User: I have an antibody Fv, heavy and light variable domains, aimed at a PRC-barrel domain-containing protein from Nostocales. The two sequences are below.
Target, possibly one domain of the full protein: MFSIGDYVLNQKTGHLGKVVGYGNSLANNVDITTLRVIVTETANSQKQVFIVEDEVSRWVRWSVV
Starting Fv, heavy then light: VH: EVQLQESGTELVKPGASVKISCKASGYLSEDDVIHWVKQRPEQGLEWIGYIIPFNGETKYNEKFKVKATLTADQSSSTAYMQLNSLTSEDSAVYFCKRANFLEVSADYWGQGTTLTVSS VL: DIELTQSPSSLSASLGGKVTITCKASQDISKYLGWYQHKPGKGPRLLIHYSYFLLPGIPSRFRGSGSGRDYSFSISNLEGGDIATYYCLQTHSGNTFGGGTKLEIK

This is the structural model for those sequences.
């Protein structure tokens, strides 16, 4: 559903970022498709860049505000 | 520090046009959006439209499609709104607002441009 | 076009009290709704986005909730600095501001 470079918001955690890929995870013995999102946050005047990976269903397209 | 600087107050005659500017401090990336909002004292806030200065993409409130034209000069980090065929209904404070798709806290508003249309 | 009906248009409350403002959309807006605080002489300040996420630095006494067409915003433990006009904003399709709620504290 999402493409590389799409802006997305995690509905549970509030993370905002760009899609960099898909992955898989095992949850309750079910293989679940995940979305890999690159997130940049500023803390204590330092930028931190990291991957947040979570179920595809937890992400929504974020192109408004 | 001033994040958005709007052009100053305008007094104009009916039928004229005006072009309001909004200069951002710093670089406007592909993730930045400039919105325009109209405020009249008894009528609250009305969204006019937006422009993405990086690529020129615009979207308008249907109510303002004929009235307003949004443009930008990416090299100077400046957005513009032209209002045409002015009437007394266009007298208002006009805000520009900078938003960013990746950083929701980067929600900055200009101080507003007061437009008075008077004969 | 999406309409937002914001209620009430004004209200008065006591210091330390709690108020609730509602915003009803003419169609499902899938939580693409924010809440703004607007004080005279200043630009509006975004408090909440996506129905319930507080912006950094906004105290937890501000809360948002809702989904579909029906959204709610509350302020607990009211302070004098909360005197303002509050607006909901939908961003699902274009933008639409609610009519605003003028809050006074007695």
């Amino acid at each position: 559903m999402f493409s590389i470079g799409d802006y997305v918001l995690n509905q549970k955690t509030g993370h905002l970022g760009k899609v960099v890929g898909y992955g898989n995870s095992l949850a309750n013995n079910v293989d679940i498709t995940t979305l890999r999102v690159i997130v940049t946050e500023t803390a204590n005047s330092q930028k931190q860049v990291f991957i947040v990976e979570d179920e595809v269903s937890r992400w929504v397209r974020w192109s408004v505000v | 520090e001033v994040q958005l600087q709007e052009s100053g107050t305008e007094l104009v005659k009916p039928g004229a046009s005006v072009k309001i500017s909004c200069k951002a401090s710093g670089y406007l990336s592909e993730d930045d959006v400039i919105h325009w909002v109209k405020q009249r004292p008894e009528q609250g806030l009305e969204w006019i439209g937006y422009i993405i200065p990086f690529n020129g993409e615009t979207k308008y409130n249907e109510k303002f499609k004929v009235k307003a034209t949004l443009t930008a000069d990416q090299s100077s980090s400046t957005a513009y709104m032209q209002l045409n065929s002015l009437t007394s209904e266009d007298s208002a404070v006009y805000f520009c607002k900078r938003a960013n798709f990746l950083e929701v806290s980067a929600d900055y508003w200009g101080q507003g441009t007061t437009l008075t249309v008077s004969s | 076009d999406i309409e937002l009906t914001q209620s009430p248009s004004s209200l008065s409350a006591s210091l330390g009290g709690k108020v609730t403002i509602t915003c009803k959309a003419s169609q499902d807006i899938s939580k693409y709704l924010g809440w703004y605080q607007h004080k005279p002489g200043k630009g509006p300040r975004l408090l909440i986005h996506y129905s319930y996420f507080l912006l950094p630095g906004i105290p937890s006494r501000f809360r948002g909730s809702g989904s579909g067409r029906d959204y709610s915003f509350s302020i607990s433990n009211l302070e004098g600095g909360d005197i303002a006009t509050y607006y909901c904003l939908q961003t699902h399709s274009g933008n639409t501001f609610g009519g605003g709620t003028k809050l006074e504290i007695k």
Where does the antibody sit, and how does it hold on?

Reply: It covers a mostly strand-built face of the target: Tyr7 to Lys18, Ile38 to Thr42, and the C-terminal stretch from Val60 to Val65. Antibody residues are numbered sequentially along each chain. In the starting model, heavy Glu30 and Asp31 form salt bridges with target Lys18, and the heavy CDR-H3 loop lies over Tyr7, Leu16, Gly17 and the C-terminal stretch. Light Tyr50, Tyr52 and Phe53, all in CDR-L2, cover Leu9 to Gly14 and reach Val60 and Trp62. Both the structures and the binding effects discussed here are computed estimates; no experiment has tested them.

User: Take a double mutant: heavy aspartate 31 to histidine, with light lysine 31 to arginine. If it were adopted, would it be worth keeping for predicted binding?

Reply: Not especially; predicted binding barely changes, so the working design stays as it is. Heavy Asp31, in CDR-H1, hydrogen-bonds to target Tyr7, lies against it, and pairs with Lys18. His31 keeps both Tyr7 contacts but loses the salt bridge. Light residue 31, in CDR-L1, only grazes Gln11 before and after. Perhaps the surviving Tyr7 contacts, with Glu30 still paired to Lys18, cover the loss.

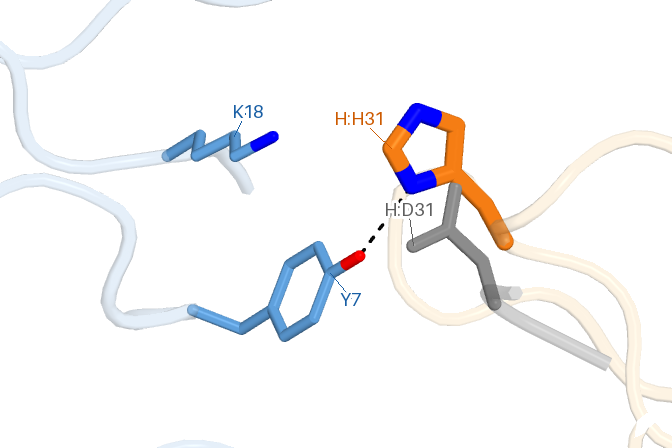
Heavy aspartate 31 to histidine beside target Tyr7 and Lys18, with the old side chain in gray, the new one in orange and the target's residues in blue. These views use one predicted model apiece and draw its polar contacts as dashes; a bond that most other predictions lack is treated as absent in the text.

User: Next, heavy aspartate 31 to glutamate together with light tyrosine 50 to glutamate. How would you describe the impact on predicted binding?

Reply: Strongly negative, most likely, and the working design is unchanged. Light Tyr50 starts in contact with target Leu9, Gln11, Val60 and Trp62, and hydrogen-bonds to Gln11. For this mutant the model finds no reliable placement, so there are no new contacts to read. A plausible reason is that a charged glutamate at light 50 suits the greasy Leu9, Val60 and Trp62 poorly, but the pair leaves the blame unassigned.

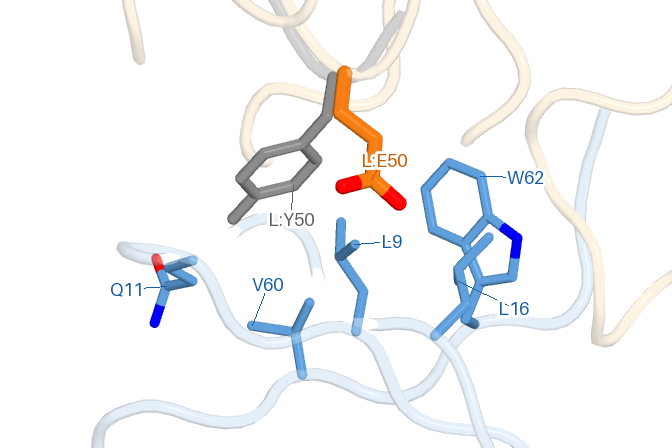
Light tyrosine 50 to glutamate, laid onto the earlier design's pose, near target Leu9, Gln11, Leu16, Val60 and Trp62.

User: Now a single mutation, light tyrosine 50 to asparagine. Does it improve predicted complementarity at the interface with the target?

Reply: No, predicted binding worsens sharply, and the working design keeps its tyrosine. Here light 50 is the only change, and again the model cannot place the complex dependably. Asparagine is polar but small and has no aromatic ring, so it probably cannot replace tyrosine's broad contact with Leu9, Val60 and Trp62.

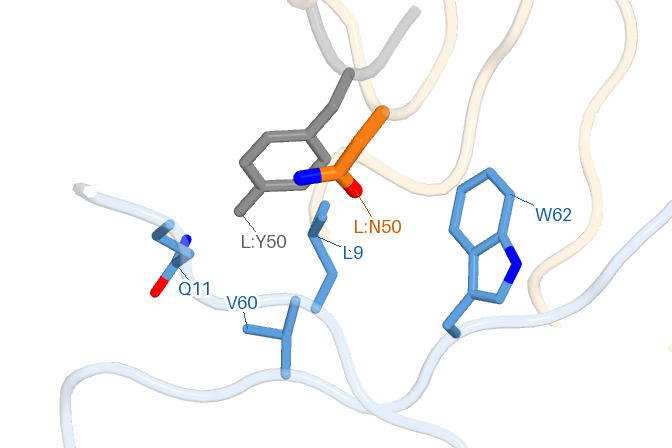
Light tyrosine 50 to asparagine near target Leu9, Gln11, Val60 and Trp62.

User: Can you tell me whether predicted binding gets worse or better with light tyrosine 50 to isoleucine?

Reply: Much worse, most likely, so tyrosine stays in the working design. Isoleucine is greasy, as are several of the target residues here, yet the modeled complex still loses any trustworthy pose. Grease alone seems insufficient: isoleucine has neither the ring nor the hydroxyl group that tyrosine offers at this spot.

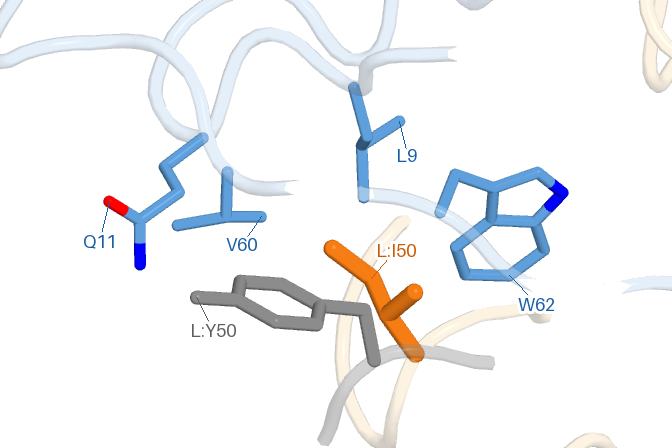
Light tyrosine 50 to isoleucine near target Leu9, Gln11, Val60 and Trp62.

User: Consider heavy glutamate 103 to tyrosine. Is the binder predicted to become less sticky toward the target?

Reply: No, it is predicted to be about equally sticky, and the working design is retained. Heavy 103 is in CDR-H3. Its glutamate makes only marginal contact with target Leu16, whereas Tyr103 rests against Thr40. The new contact brings no predicted gain, and the contacts don't show why.

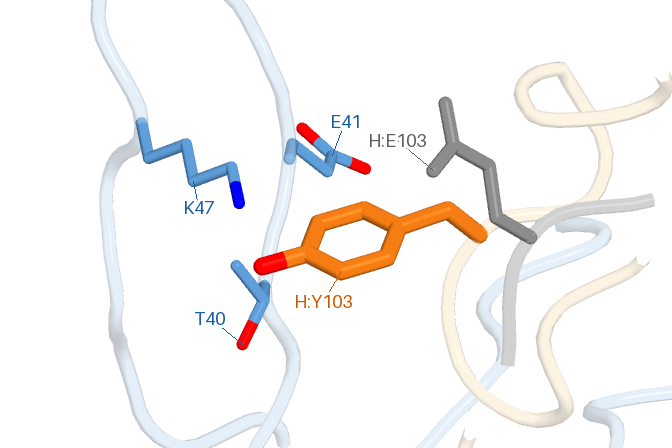
Heavy glutamate 103 to tyrosine near target Thr40, Glu41 and Lys47.

User: What about heavy aspartate 31 to tyrosine combined with light phenylalanine 53 to tryptophan? Is the interaction likely to be reinforced?

Reply: No, it is likely undermined, by prediction, and neither mutation enters the working design. Heavy Tyr31 still touches target Tyr7 but loses the hydrogen bond and the salt bridge to Lys18; Glu30's salt bridge to Lys18 goes too. Light Phe53 spans Leu9 to Gly14, while Trp53 reaches only Lys12, Thr13 and Gly14. Losing negative charge opposite Lys18 may contribute, but the two mutations cannot be separated.

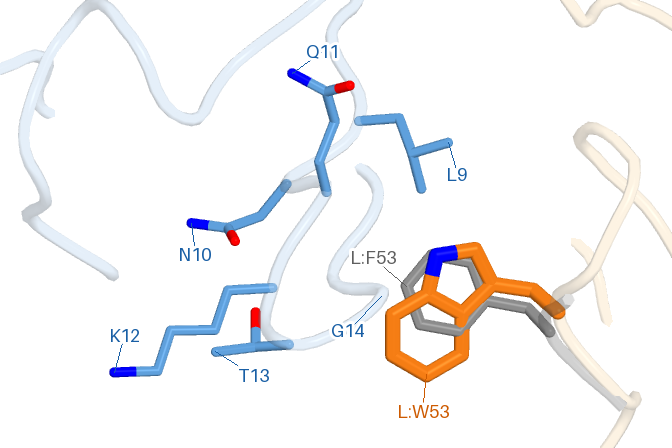
Light phenylalanine 53 to tryptophan near target Leu9, Asn10, Gln11, Lys12, Thr13 and Gly14.

User: Suppose both light tyrosine 50 and light phenylalanine 53 become histidine. Would that mutant be worth keeping for predicted binding?

Reply: No, predicted binding declines with it, and the working design stands. His50 keeps only Leu9, giving up Gln11, Val60 and Trp62. His53 gains side-chain hydrogen bonds to the backbone of Gln11 and Gly14, and still touches Lys12, Thr13 and Gly14. Those polar gains evidently don't offset the rest of the change; histidine's smaller, more polar ring may cover the greasy patch less well.

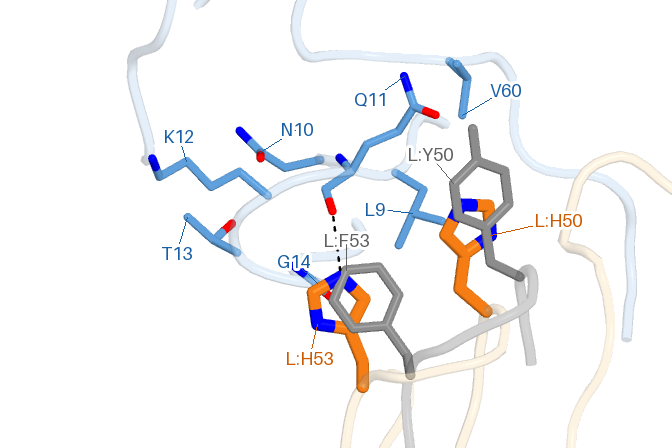
Light tyrosine 50 and phenylalanine 53, both to histidine, near target Leu9, Asn10, Gln11, Lys12, Thr13, Gly14 and Val60.

User: How would you describe the impact of heavy alanine 99 to glycine on predicted binding?

Reply: Negligible, most likely, and alanine remains in the working design. Ala99, in CDR-H3, sits against target Val65. Gly99 has no side chain and merely brushes Val64, and light Thr91 loses its contact with Val64 as well. A single methyl group is a small thing to remove, which may be why the estimate hardly moves.

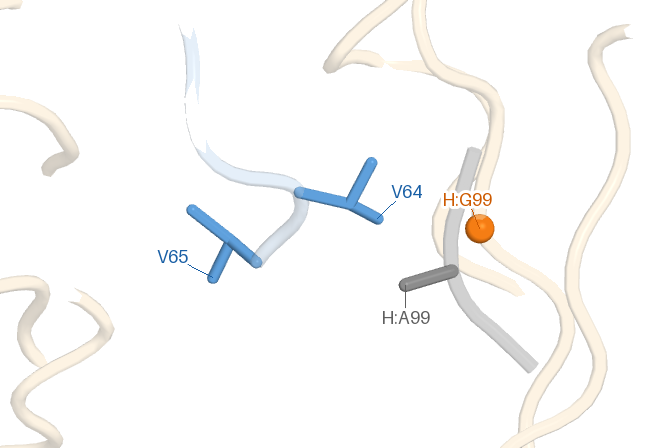
Heavy alanine 99 to glycine near target Val64 and Val65.

User: Does the pair light tyrosine 50 to isoleucine and light tyrosine 52 to tryptophan improve predicted complementarity?

Reply: No, predicted binding worsens severely, and both tyrosines stay. Light Tyr52 uses its side chain to hydrogen-bond to the backbone of target Gln11. The mutant has no dependable modeled pose, so what Trp52 does is unknown. Isoleucine at light 50 is already harmful by itself, which could account for the result without telling us anything about position 52.

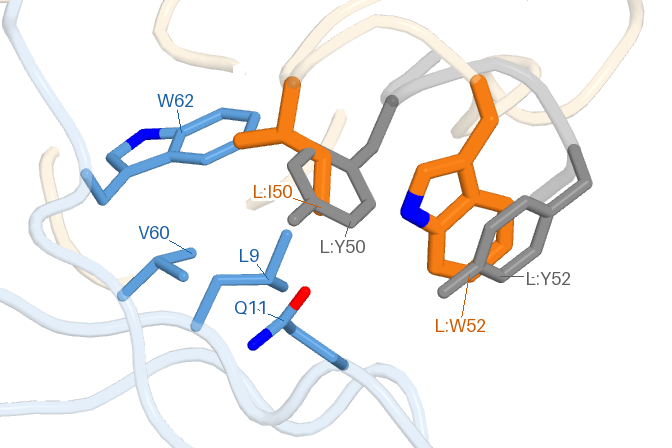
Light tyrosine 50 to isoleucine and tyrosine 52 to tryptophan near target Leu9, Gln11, Val60 and Trp62.

User: With heavy leucine 102 to asparagine plus light tyrosine 50 to phenylalanine, is predicted binding worse or better?

Reply: Worse, most likely; the working design is not replaced. Heavy Leu102, in CDR-H3, touches target Tyr7, Gly17 and Lys18, but Asn102 keeps only Gly17. Light Phe50 holds on to Leu9, Gln11 and Val60 while losing Trp62 and the hydrogen bond to Gln11. Heavy Glu103 gains a hydrogen bond to the backbone of Thr42, which does not rescue the mutant. The missing hydroxyl at light 50 may matter, though the asparagine could be equally responsible.

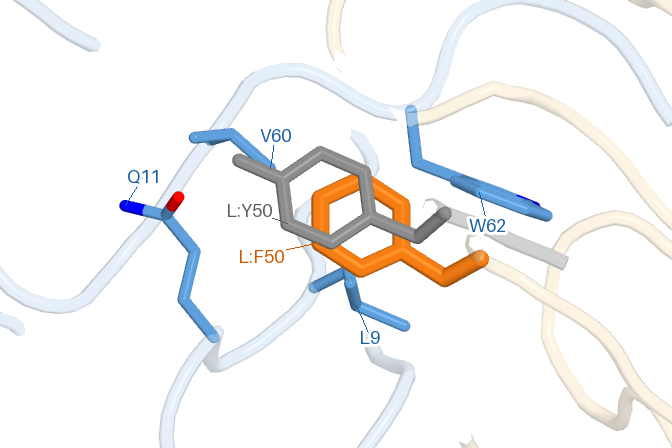
Light tyrosine 50 to phenylalanine near target Leu9, Gln11, Val60 and Trp62.

User: Now heavy phenylalanine 101 to methionine with heavy serine 105 to alanine. Does this make the binder less sticky, by prediction?

Reply: No, it is predicted to become stickier, and this mutant becomes the working design. Both positions are in CDR-H3. Phe101 touches target Tyr7 and Ser63, and its backbone hydrogen-bonds to Trp62. Met101 keeps Tyr7 and trades the others for Val64. Heavy Val33 and Tyr50 also reach Val64, and the backbones of heavy Leu102 and target Thr40 now hydrogen-bond. Residue 105 has no steady target contact either way. Methionine's flexible, nonpolar chain may suit the valine, but this pair alone doesn't isolate its effect.

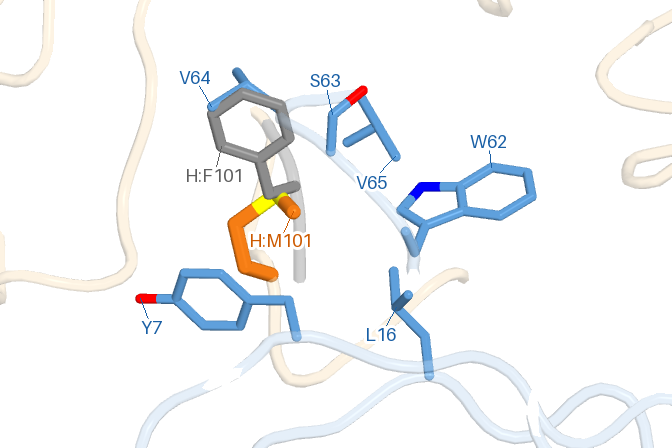
Heavy phenylalanine 101 to methionine near target Tyr7, Leu16, Trp62, Ser63, Val64 and Val65.

User: On that new background, is the interaction likely to be reinforced by light tyrosine 50 to valine?

Reply: No, it is likely undermined, with a large predicted loss, so the working design keeps light Tyr50. This time the contacts can be read: Val50 still meets target Leu9 and Trp62 but loses Gln11, including the hydrogen bond, and Val60. Valine is probably too small, and it lacks the polar group for Gln11.

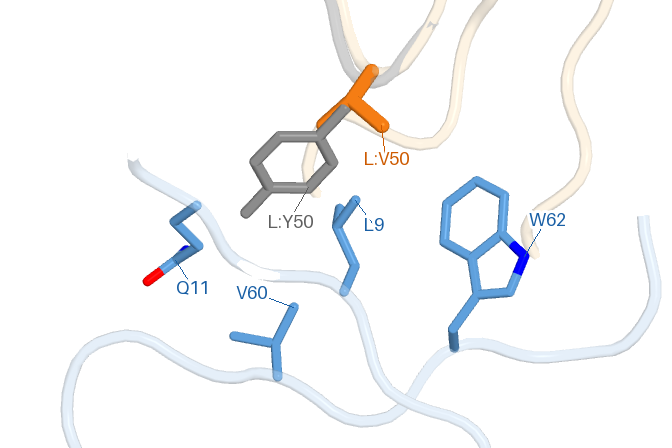
Light tyrosine 50 to valine near target Leu9, Gln11, Val60 and Trp62.

User: If heavy tyrosine 50 to lysine and light tyrosine 32 to leucine were adopted together, would the mutant be worth keeping for predicted binding?

Reply: No, predicted binding declines steeply, and the working design holds. Heavy Tyr50, in CDR-H2, touches target Val64; Lys50 shifts to Val65. Light Tyr32, in CDR-L1, hydrogen-bonds through its side chain to the backbone of Arg61 and touches Trp62; Leu32 keeps only Trp62. Heavy Val33 loses Val64, and heavy His35 loses its hydrogen bond to the backbone of Val65. A charged lysine among valines and a missing hydroxyl at light 32 are both plausible causes, and nothing here separates them.

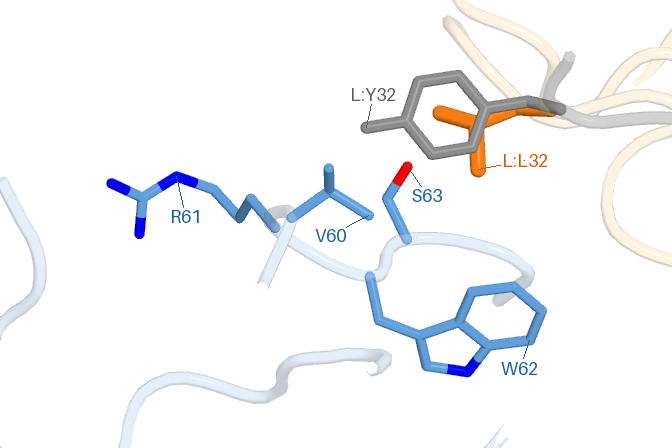
Light tyrosine 32 to leucine near target Val60, Arg61, Trp62 and Ser63.

User: How would you describe the impact of heavy methionine 101 to tryptophan on predicted binding?

Reply: Strongly negative, most likely; methionine stays in the working design. Trp101 keeps target Tyr7 and Val64 and even adds a backbone hydrogen bond to Trp62. Nearby, though, heavy Leu102 loses its backbone hydrogen bond with Thr40, and Glu103 loses its contacts with Thr40 and Glu41. The much bulkier tryptophan may disturb its neighbors in the loop, but the contacts only partly explain so large a drop.

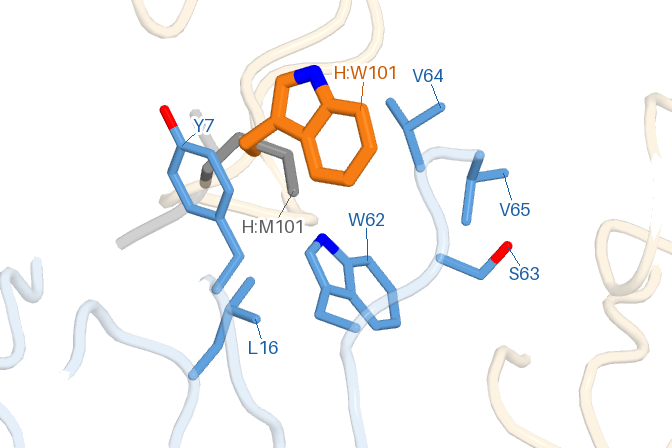
Heavy methionine 101 to tryptophan near target Tyr7, Leu16, Trp62, Ser63, Val64 and Val65.

User: Does heavy tyrosine 50 to leucine improve predicted complementarity at the interface?

Reply: Yes, predicted binding improves, and Leu50 joins the working design. Leucine keeps the contact with target Val64, and heavy Lys59 newly touches Val65. Against that, heavy His35 loses both its contacts with Val65, and light Tyr50 loses Trp62. The tally of contacts doesn't explain the gain; a purely greasy side chain beside valine is one possible reason.

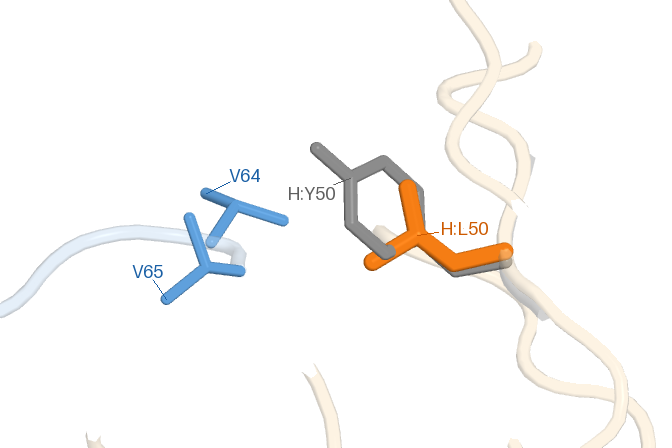
Heavy tyrosine 50 to leucine near target Val64 and Val65.

User: With light asparagine 95 to proline added, does predicted binding get worse or better?

Reply: Better, most likely, and the mutant becomes the working design. Light 95 is in CDR-L3, where asparagine has no steady target contact. Pro95 rests against target Val65. Heavy His35 now hydrogen-bonds to the backbone of Val64 and touches Val65, as does heavy Trp47. Heavy Lys59 leaves Val65, and Leu102 leaves Tyr7 and Thr40. Replacing a polar side chain with a nonpolar one beside a valine is a likely part of the benefit.

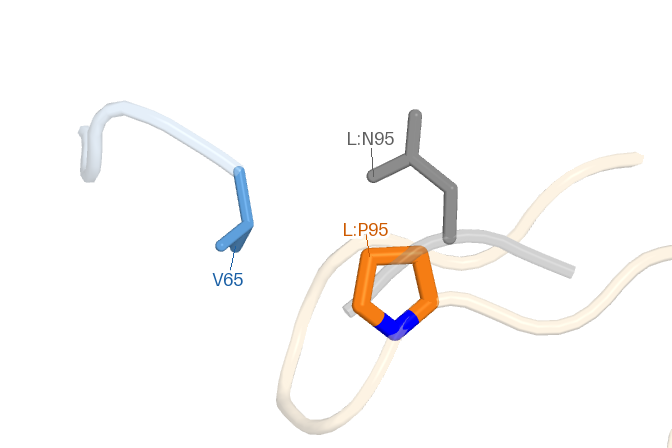
Light asparagine 95 to proline near target Val65.

User: Try light tyrosine 52 to proline with light phenylalanine 53 to tyrosine. Is the binder predicted to become less sticky?

Reply: Yes, less sticky by prediction, so the working design is unchanged. Pro52 loses the side-chain hydrogen bond to the backbone of target Gln11 and has no steady contact of its own. Tyr53 keeps Gln11 to Gly14 and adds a hydrogen bond to that same backbone. Light Tyr32 also loses its contact with Arg61. Proline's inability to replace the lost side-chain bond may be the problem, but the mutations were not separated.

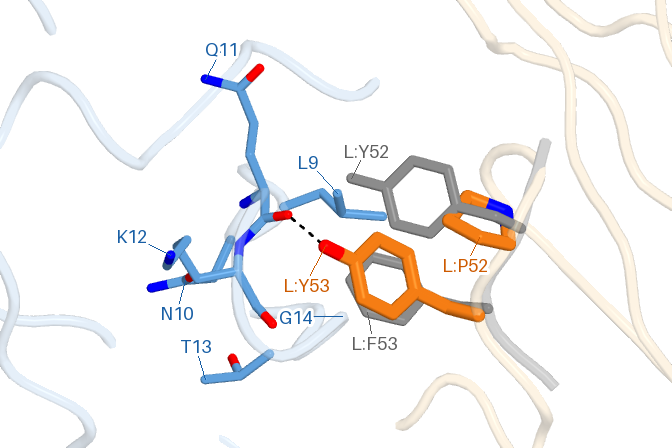
Light tyrosine 52 to proline and phenylalanine 53 to tyrosine near target Leu9, Asn10, Gln11, Lys12, Thr13 and Gly14.

User: And heavy methionine 101 to phenylalanine: is the interaction likely to be reinforced?

Reply: No, it is likely undermined, and badly, by prediction; Met101 stays. Phe101 keeps target Tyr7 and Trp62 but loses Val64. Heavy His35 loses its hydrogen bond to the backbone of Val64, and light Tyr50 loses Trp62. This restores the starting residue at 101 alone, so it isolates methionine's value in the current background. The stiffer aromatic ring perhaps fits less well beside Val64.

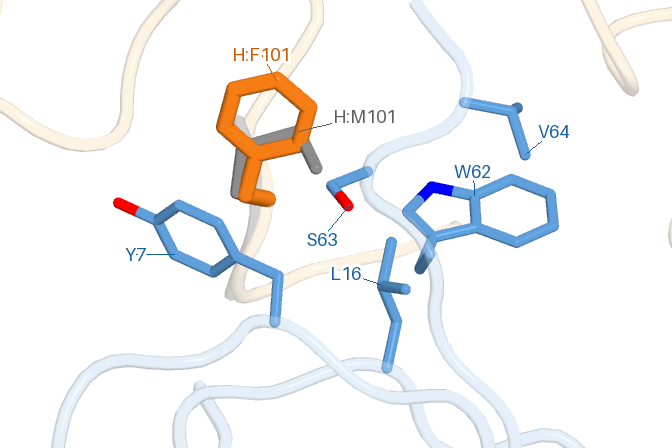
Heavy methionine 101 to phenylalanine near target Tyr7, Leu16, Trp62, Ser63 and Val64.

User: Which design comes out best, then?

Reply: The one carrying heavy Leu50, Met101 and Ala105 with light Pro95. It is predicted to bind far better than the start, and its modeled interface is confident.
Best design, heavy then light: VH: EVQLQESGTELVKPGASVKISCKASGYLSEDDVIHWVKQRPEQGLEWIGLIIPFNGETKYNEKFKVKATLTADQSSSTAYMQLNSLTSEDSAVYFCKRANMLEVAADYWGQGTTLTVSS VL: DIELTQSPSSLSASLGGKVTITCKASQDISKYLGWYQHKPGKGPRLLIHYSYFLLPGIPSRFRGSGSGRDYSFSISNLEGGDIATYYCLQTHSGPTFGGGTKLEIK

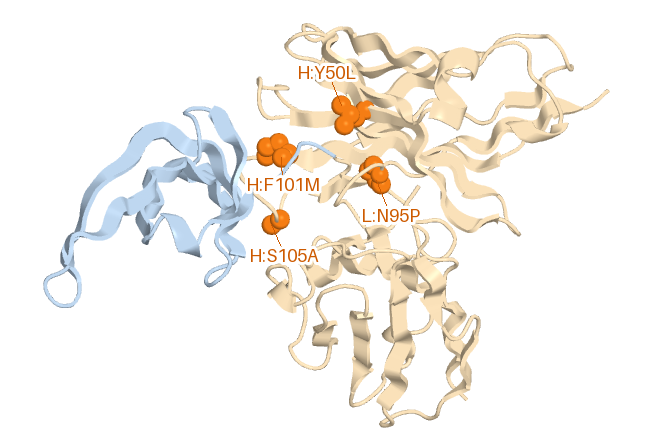
The whole final complex, with the target in pale blue, the binder in pale orange, and the side chains that differ from the start as orange spheres.

User: What does this target want from a binder?

Reply: The predictions favor, above all, a tyrosine at light 50, facing target Leu9, Gln11, Val60 and Trp62. Asparagine, isoleucine and valine each fail there alone; glutamate, histidine and phenylalanine appear only in losing pairs. Ring and hydroxyl together seem to be what counts.

The target's C-terminal valines, Val64 and Val65, favor nonpolar neighbors: leucine at heavy 50, methionine at heavy 101 and proline at light 95. At heavy 101, tryptophan and phenylalanine are both predicted to be much worse than methionine, so bulk and aromaticity are best avoided there. Lysine at heavy 50 looks unwise, though it was tried only alongside a light-chain change.

Around Gln11 to Gly14, keeping light Tyr52 and Phe53 is the safer choice, and light Tyr32 likewise suits the backbone of Arg61. The evidence for all three comes from paired mutations, so it is weaker.

Near Lys18, acidic heavy Glu30 and Asp31 make sensible charge partners, yet histidine at 31 costs little in its pair, so that one salt bridge is not clearly essential. Heavy 99 tolerates glycine and heavy 103 tolerates tyrosine, at least in the starting background. Finally, a new contact is no guarantee of a gain: several mutants here add one and are still predicted to bind worse.